# Exploring a minibinder interface on a Fagaceae cystatin

The target is a cystatin domain-containing protein from the Fagaceae, the beech and oak family, and the sequence may cover just one domain. The binding site follows a target helix from P43 to R59, flanked by a strand carrying S65, F66 and V67 and by the stretch from L104 to L110.

Target sequence: MKALNCFYLLSLLTLSLYATAMGGTGVFLDKGGWQPIRDVKDPFIQTLGWISVTQHNKRTGPPLSFVEVFKADIRKDKGTYYRVDLTAKDRLVSKKYQAIILELEEGLDLMSFTPLGR

Starting 65-residue minibinder: QRIPRKIARAFIKAWEASGDLEKYNQIDEVYVKAPEDKEEEILEKFFEALITGGGSFEDVLKEFQ

Structure prediction before any mutation:
């Protein structure tokens, strides 16, 4: 947990500092716009997808099976918001969803989980 | 509700080590049915088992069935 934990805290801090530095221009972050995340396959981004599906499954049915996150965006606004587009199977049918997750000091909160249009 | 940071960190490490989607979906099946006061314990045990490897994951599955 030790070295990996520090590495991922640095990665999260770097992502936050990147978003904050972009906000220094006044174009991107001070107005609450979403910015694309390039490395969608980053384990942290995939974690957000799996957590979103798992939390959804705990609240509702029928249960979904997480497949992948294929698009993600970040927004800073009193904490860090992530917007992830993910594929999950409803029984045997792959469907797409969008989740919004808020990252705070205390942890991660699923704010919304909605079907994407077809 | 809120996923603690230590659980999120364990997920990331397990994903790097394995990335086995089938096992992650098996974890979800157990977690969804778990009582609220066991949720964190369940996630922590499963993700540590994924990191450990060998038969550890199957042993944890038996514990919660």
């Amino acid at each position: 947990m030790k070295a990996l934990n520090c590495f991922y805290l640095l990665s999260l801090l770097t992502l936050s500092l990147y978003a904050t530095a972009m906000g220094g221009t006044g174009v991107f972050l001070d107005k609450g716009g979403w910015q694309p995340i390039r490395d969608v396959k980053d384990p942290f981004i995939q974690t957000l997808g799996w957590i979103s599906v798992t939390q959804h499954n705990k609240r509702t049915g029928p249960p979904l099976s997480f497949v992948e996150v294929f698009k993600a965006d970040i927004r800073k606004d009193k904490g860090t918001y992530y917007r992830v587009d993910l594929t999950a199977k409803d029984r045997l049918v792959s469907k797409k969803y969008q989740a919004i997750i808020l990252e705070l000091e205390e942890g991660l909160d699923l704010m919304s989980f909605t079907p994407l249009g077809r | 509700q809120r996923i603690p940071r230590k659980i999120a960190r364990a997920f990331i490490k397990a994903w790097e080590a394995s990335g086995d989607l089938e096992k992650y979906n098996q974890i979800d099946e157990v977690y969804v049915k778990a009582p609220e006061d066991k949720e964190e314990e369940i996630l922590e045990k499963f993700f540590e088992a994924l990191i450990t490897g060998g038969g550890s994951f199957e042993d944890v599955l038996k514990e919660f069935q």

The binder lays its first two helices against the target's helix, while its N-terminal loop runs beside target L108. Each candidate edits the best design so far and is compared with it. All structures and binding changes here come from computational prediction, and none is measured.

## Along the binder's first two helices

Swapping in I7→L, in helix 1, is predicted to leave binding about the same. Neither side chain makes steady contact with the target, so this exchange of similar hydrophobic residues has little to alter at the interface. I7 stays.

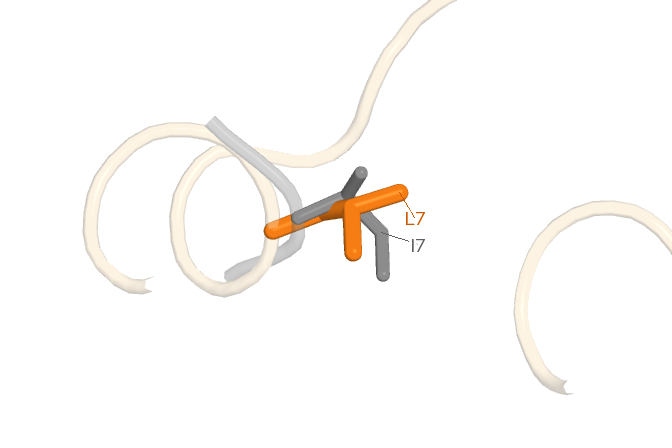
Binder edit I7→L has no target residue near enough to draw; close-ups show old side chains in gray, new ones in orange and target residues in blue. Only one of the repeated predictions is pictured each time, with dashes for its possible hydrogen bonds; the text follows the consensus of the predictions, so the two can differ.

N25→S, in helix 2, brings a sharp drop in predicted affinity. The asparagine rests against target S65 and hydrogen-bonds to the backbone of target F66. The variant cannot be placed reliably on the target, but serine may simply be too short to reach that strand. N25 is kept.

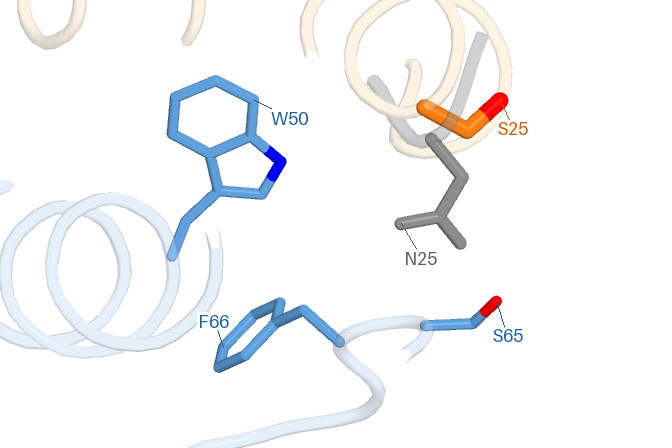
Binder edit N25→S, with target W50, S65 and F66.

For the binder carrying E16→V/D28→P, predicted association is strongly disfavored. E16, in helix 1, touches target P43, while D28, in helix 2, hydrogen-bonds to target T54 and N57. No dependable complex emerges. Proline tends to disrupt a helix and lacks a polar side chain, making it a plausible culprit, but the effects cannot be separated. Both edits are dropped.

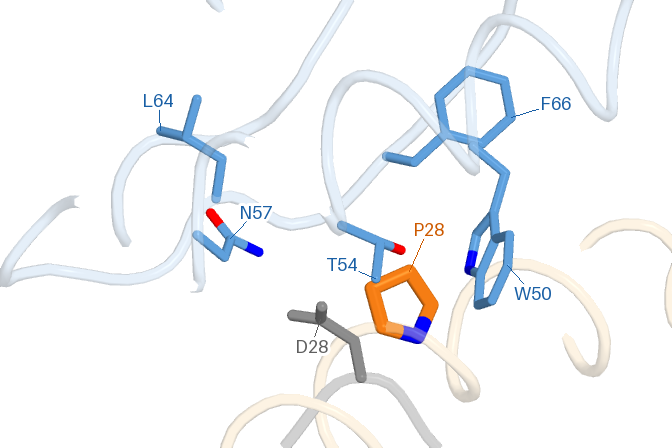
Binder edit D28→P, with target W50, T54, N57, L64 and F66.

The R9→H/L21→F variant is predicted to bind less tightly than the best design so far. R9, in helix 1, has no steady partner on the target, whereas L21, in helix 2, nestles against target F66 and V67. A phenyl ring might crowd that spot, though the variant's placement is uncertain and either edit could be responsible. Neither is retained.

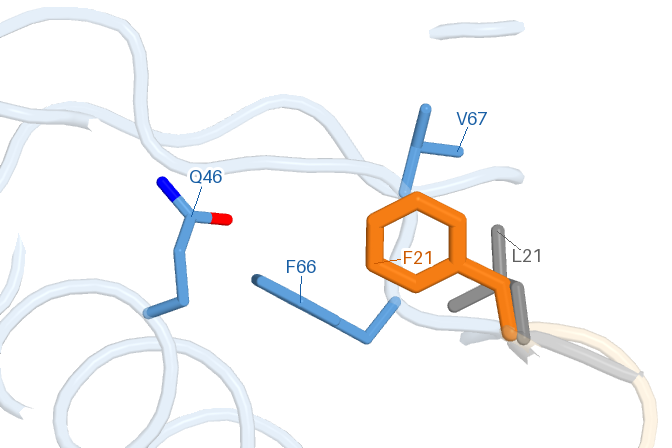
Binder edit L21→F, with target Q46, F66 and V67.

## Around target K58 and W50

With E39→T, in helix 3, the candidate falls behind in predicted binding. The glutamate lies against target K58 and forms a salt bridge with it. Threonine removes the charge and adds a branch next to the backbone, which helices tend to dislike. With no trustworthy model of the new complex, the cause stays open, and E39 remains.

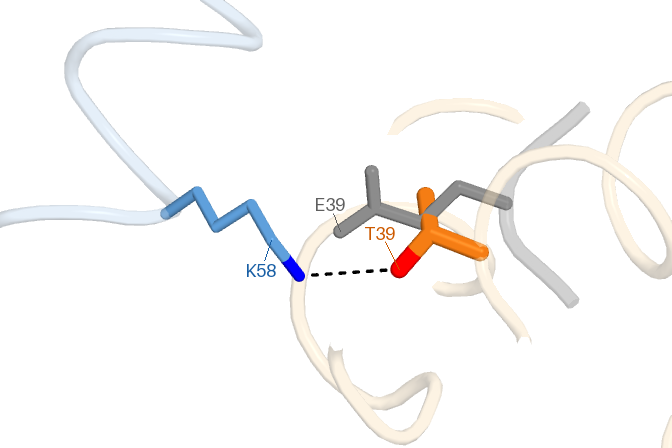
Binder edit E39→T, with target K58.

All told, the Y24→W variant is expected to bind no differently. In helix 2, both aromatic residues lean on target W50 and make a backbone hydrogen bond to it. Binder W15 gains contact with target T47 and W50, while binder F47 loses W50. Either large ring seems able to do the job, and the tyrosine stays.

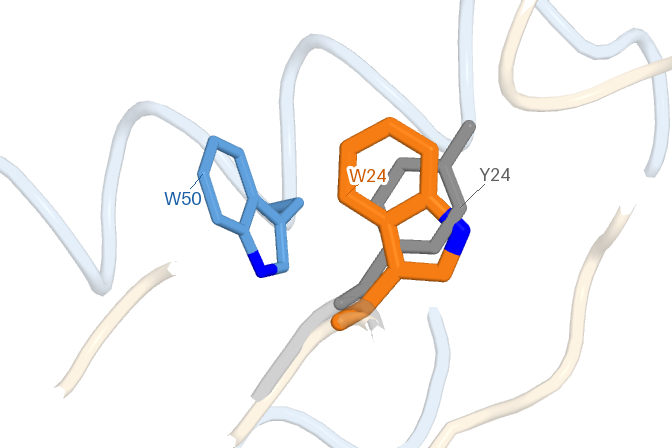
Binder edit Y24→W beside target W50, with the old binder overlaid on the new pose.

Swapping in A34→R, in the loop after helix 2, is predicted to weaken binding. The alanine makes a backbone hydrogen bond to target K58. Arginine would put a long, positive side chain near that positive lysine, so repulsion is a reasonable guess, although the variant has no reliable bound structure to check. A34 is kept.

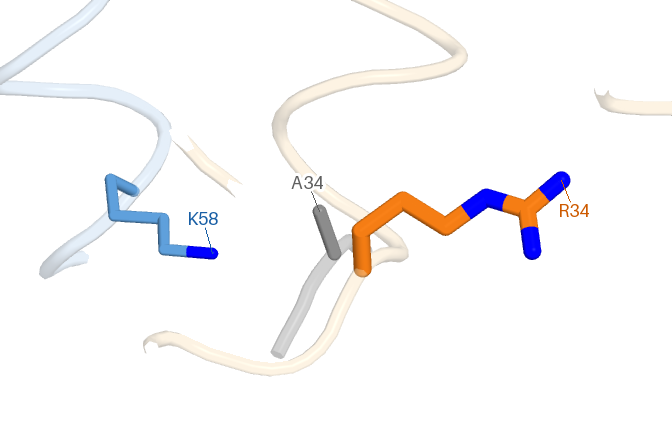
Binder edit A34→R, with target K58.

K13→Y/Y24→A sends predicted affinity steeply down. K13, in helix 1, has no lasting target contact, while Y24 lays its ring against target W50. Alanine removes that ring, which could well be costly. However, the complex is not modelled with confidence and the two edits arrive together, so neither can take sole blame. Both are discarded.

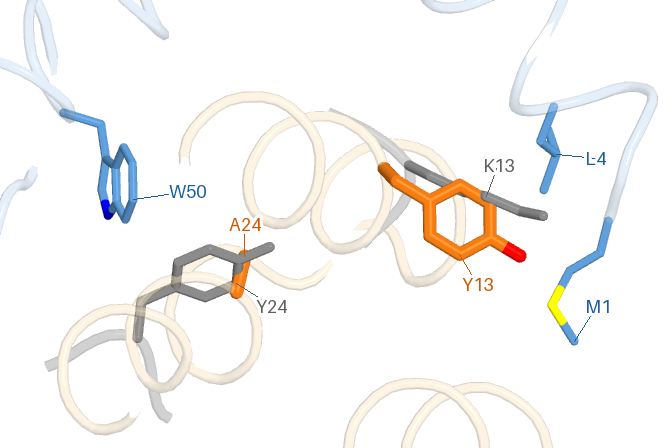
Binder edits K13→Y/Y24→A, with target M1, L4 and W50.

## The N-terminal loop and the W50 patch

For the binder carrying I3→V, predicted association is favored over the best design so far. Valine keeps this loop position's contacts with target I51 and Q55, and its backbone-to-backbone hydrogen bond with target L108. Elsewhere, binder R5 gains a close contact with target E103 and binder W15 loses target F66. These small shifts do not clearly explain the gain. V3 is carried forward.

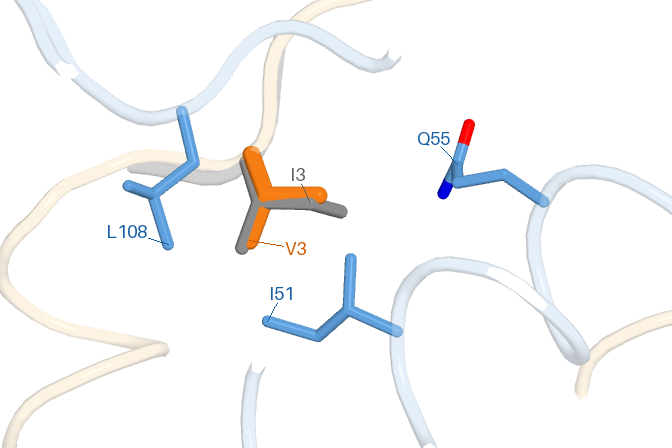
Binder edit I3→V, with target I51, Q55 and L108.

The Y24→V variant is predicted to bind far less tightly. It has no convincing placement on the target, but this time the loss of the ring against target W50 is the only edit. Together with the neutral tryptophan swap, this suggests that position 24 needs a broad aromatic surface that a small hydrophobic residue cannot supply. Y24 stays.

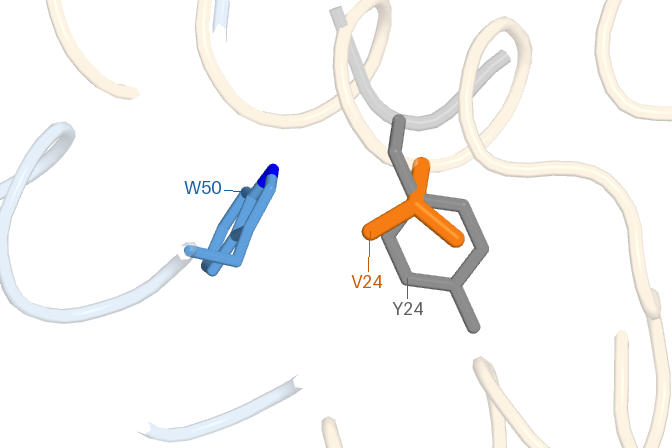
Binder edit Y24→V, with target W50.

With A14→I, in helix 1, the candidate moves far ahead in predicted binding. Alanine makes no steady target contact, but isoleucine reaches target W50. Binder F11 also shifts from target Q46 toward I51 and T54, and binder A8 meets target L108, while binder V3 and R5 lose their close contacts with target I51 and E103, respectively. The larger side chain probably fills spare room beside the tryptophan and buries more of its ring. I14 joins V3 in the best design so far.

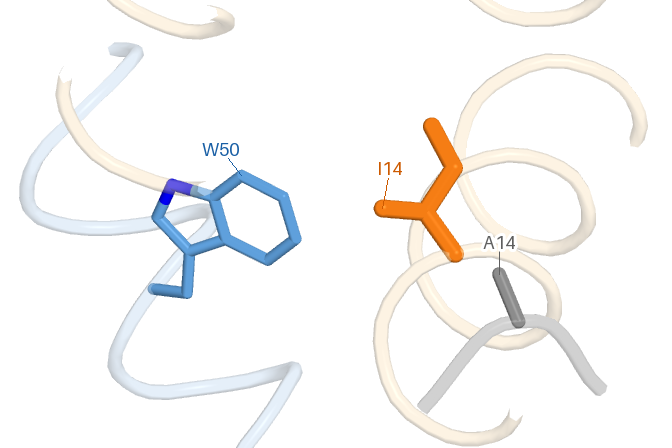
Binder edit A14→I, with target W50.

## The binding face of helix 2

All told, the L21→I/V32→Y variant is expected to bind more weakly. Leucine at this stage touches target V67, and isoleucine adds F66. At the helix's far end, tyrosine trades valine's contact with target K58 for N57 and P63. Reaching new residues need not mean a better fit, and the contacts do not reveal which edit carries the cost. Both are dropped.

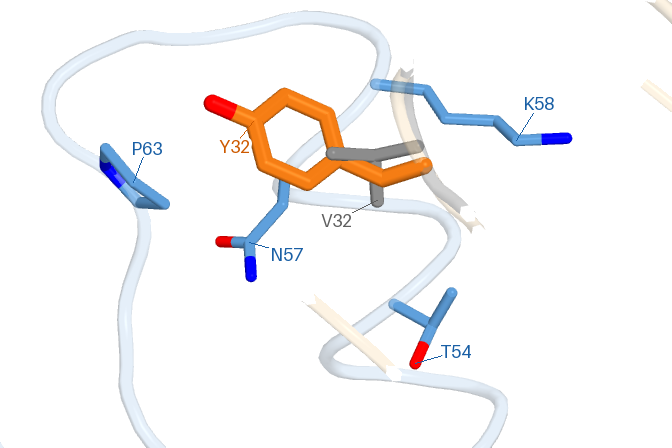
Binder edit V32→Y, with target T54, N57, K58 and P63.

Swapping in I27→V is predicted to leave a weaker binder. Both residues sit against target W50, so the partner is unchanged. Valine is one carbon smaller and may cover the ring less well in these surroundings, though the contacts alone do not show this. The candidate is set aside.

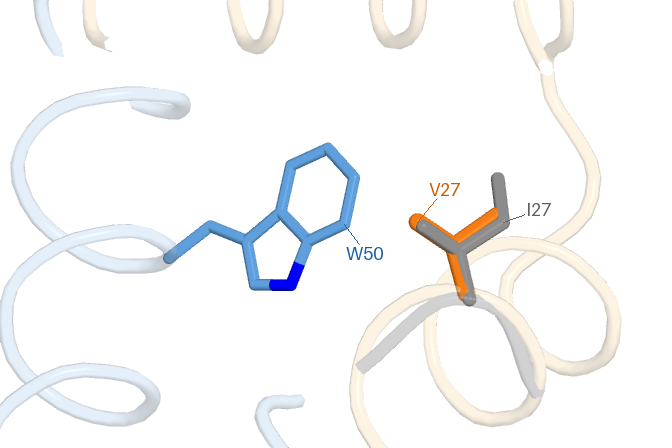
Binder edit I27→V beside target W50, with the old binder overlaid on the new pose.

I27→V/D28→S raises predicted affinity above the best design so far. V27 again touches target W50. Where D28 hydrogen-bonds to target T54 and N57, serine bonds to W50 and T54, still lying against the threonine, and binder V32 picks up target N57. Since I27→V alone is a computed setback, the serine makes the difference here, though it is never tested with I27. Its small hydroxyl may suit the space beside the tryptophan better than a charged carboxylate. Both edits are carried forward.

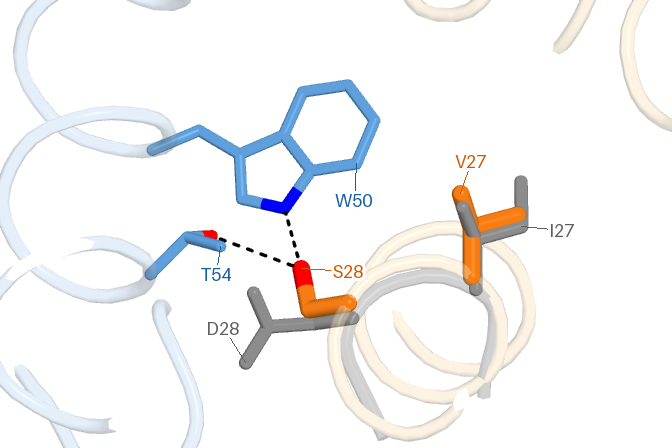
Binder edits I27→V/D28→S beside target W50 and T54, with the old binder overlaid on the new pose.

## The K58 and P43 ends of the site

For the binder carrying E39→N, predicted association is on par with the best design so far. The salt bridge to target K58 disappears, and asparagine only grazes the lysine. The charge pair therefore looks dispensable in this design. The earlier threonine result may reflect its branched shape, or the different design it was tried in. E39 stays.

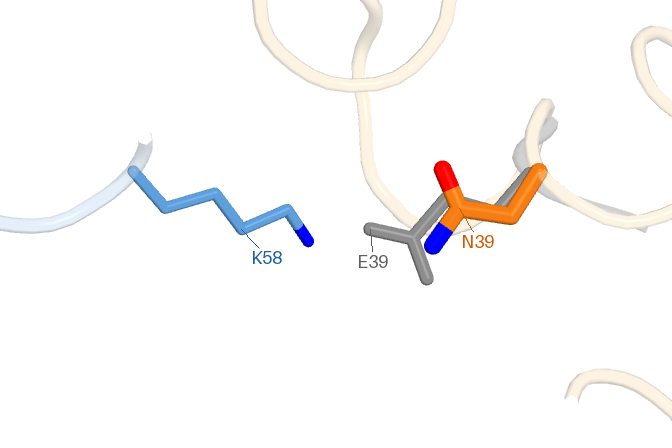
Binder edit E39→N, with target K58.

The W15→Y variant is expected to bind about as well as the best design so far. Tryptophan, in helix 1, spans target P43, Q46, W50 and F66, and tyrosine keeps all but F66. The smaller ring apparently covers enough of the target's helix to serve. With no gain, W15 remains.

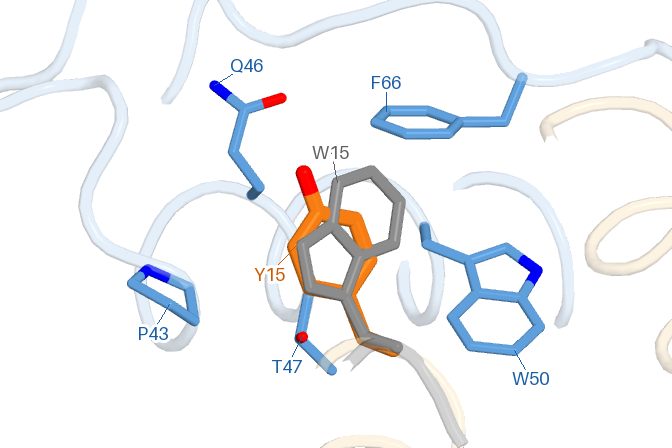
Binder edit W15→Y, with target P43, Q46, T47, W50 and F66.

With I12→V, also in helix 1, the candidate holds level in predicted binding. Isoleucine touches target F44 and T47, whereas the shorter valine reaches only T47. The F44 contact seems to contribute little, and I12 is kept.

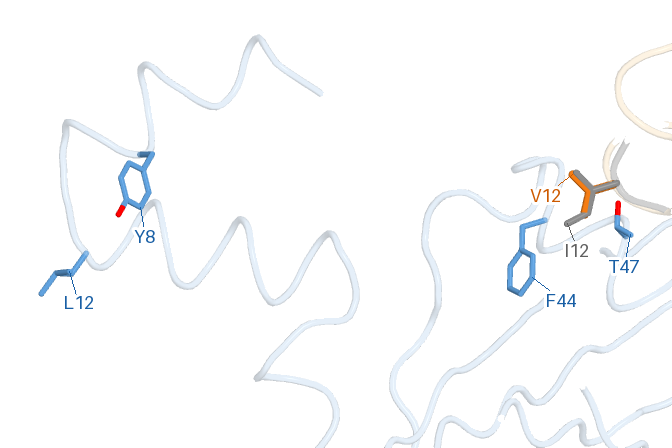
Binder edit I12→V, with target Y8, L12, F44 and T47.

## What this target wants

The best design overall carries I3→V/A14→I/I27→V/D28→S. It is predicted to bind far better than the starting design, and its interface is modelled with confidence.

Final sequence: QRVPRKIARAFIKIWEASGDLEKYNQVSEVYVKAPEDKEEEILEKFFEALITGGGSFEDVLKEFQ

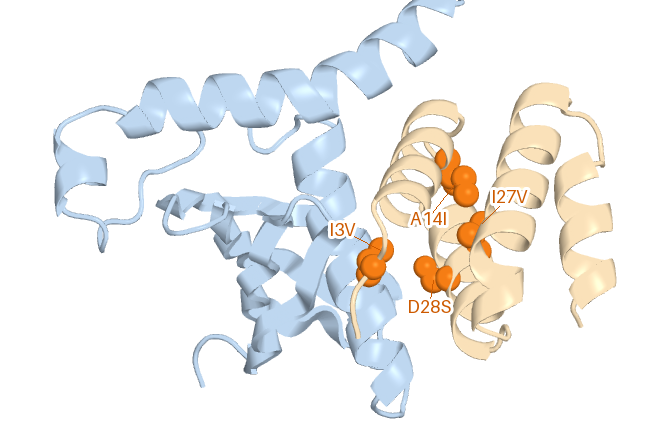
The final complex, with the target in pale blue, the binder in pale orange and side chains that differ from the start as orange spheres.

Above all, the predictions favor surrounding target W50 with hydrophobic side chains, supplied here by binder F11, I14, W15, Y24 and V27. Position 14 benefits greatly from isoleucine, position 24 calls for a large aromatic, and position 15 accepts tryptophan or tyrosine. Valine at 27 is favored only alongside serine at 28, whose hydroxyl bonds to target W50 and T54.

Around that center, the predictions favor asparagine at binder position 25 to reach the backbone of target F66, and valine at 3, where the loop pairs with target L108. Binder R2 forms salt bridges with target E106 and D109, and Y31 and V32 cover target T54 and K58, though none of these binder residues is tested alone. There is some freedom at binder positions 7 and 12 for similar hydrophobic residues, and at 39 for asparagine.

The predictions argue against shrinking binder Y24 or N25, and against arginine at 34 or threonine at 39, both near target K58. Proline at 28 and larger rings at 21 or 32 also deserve caution, although each appears only alongside another edit.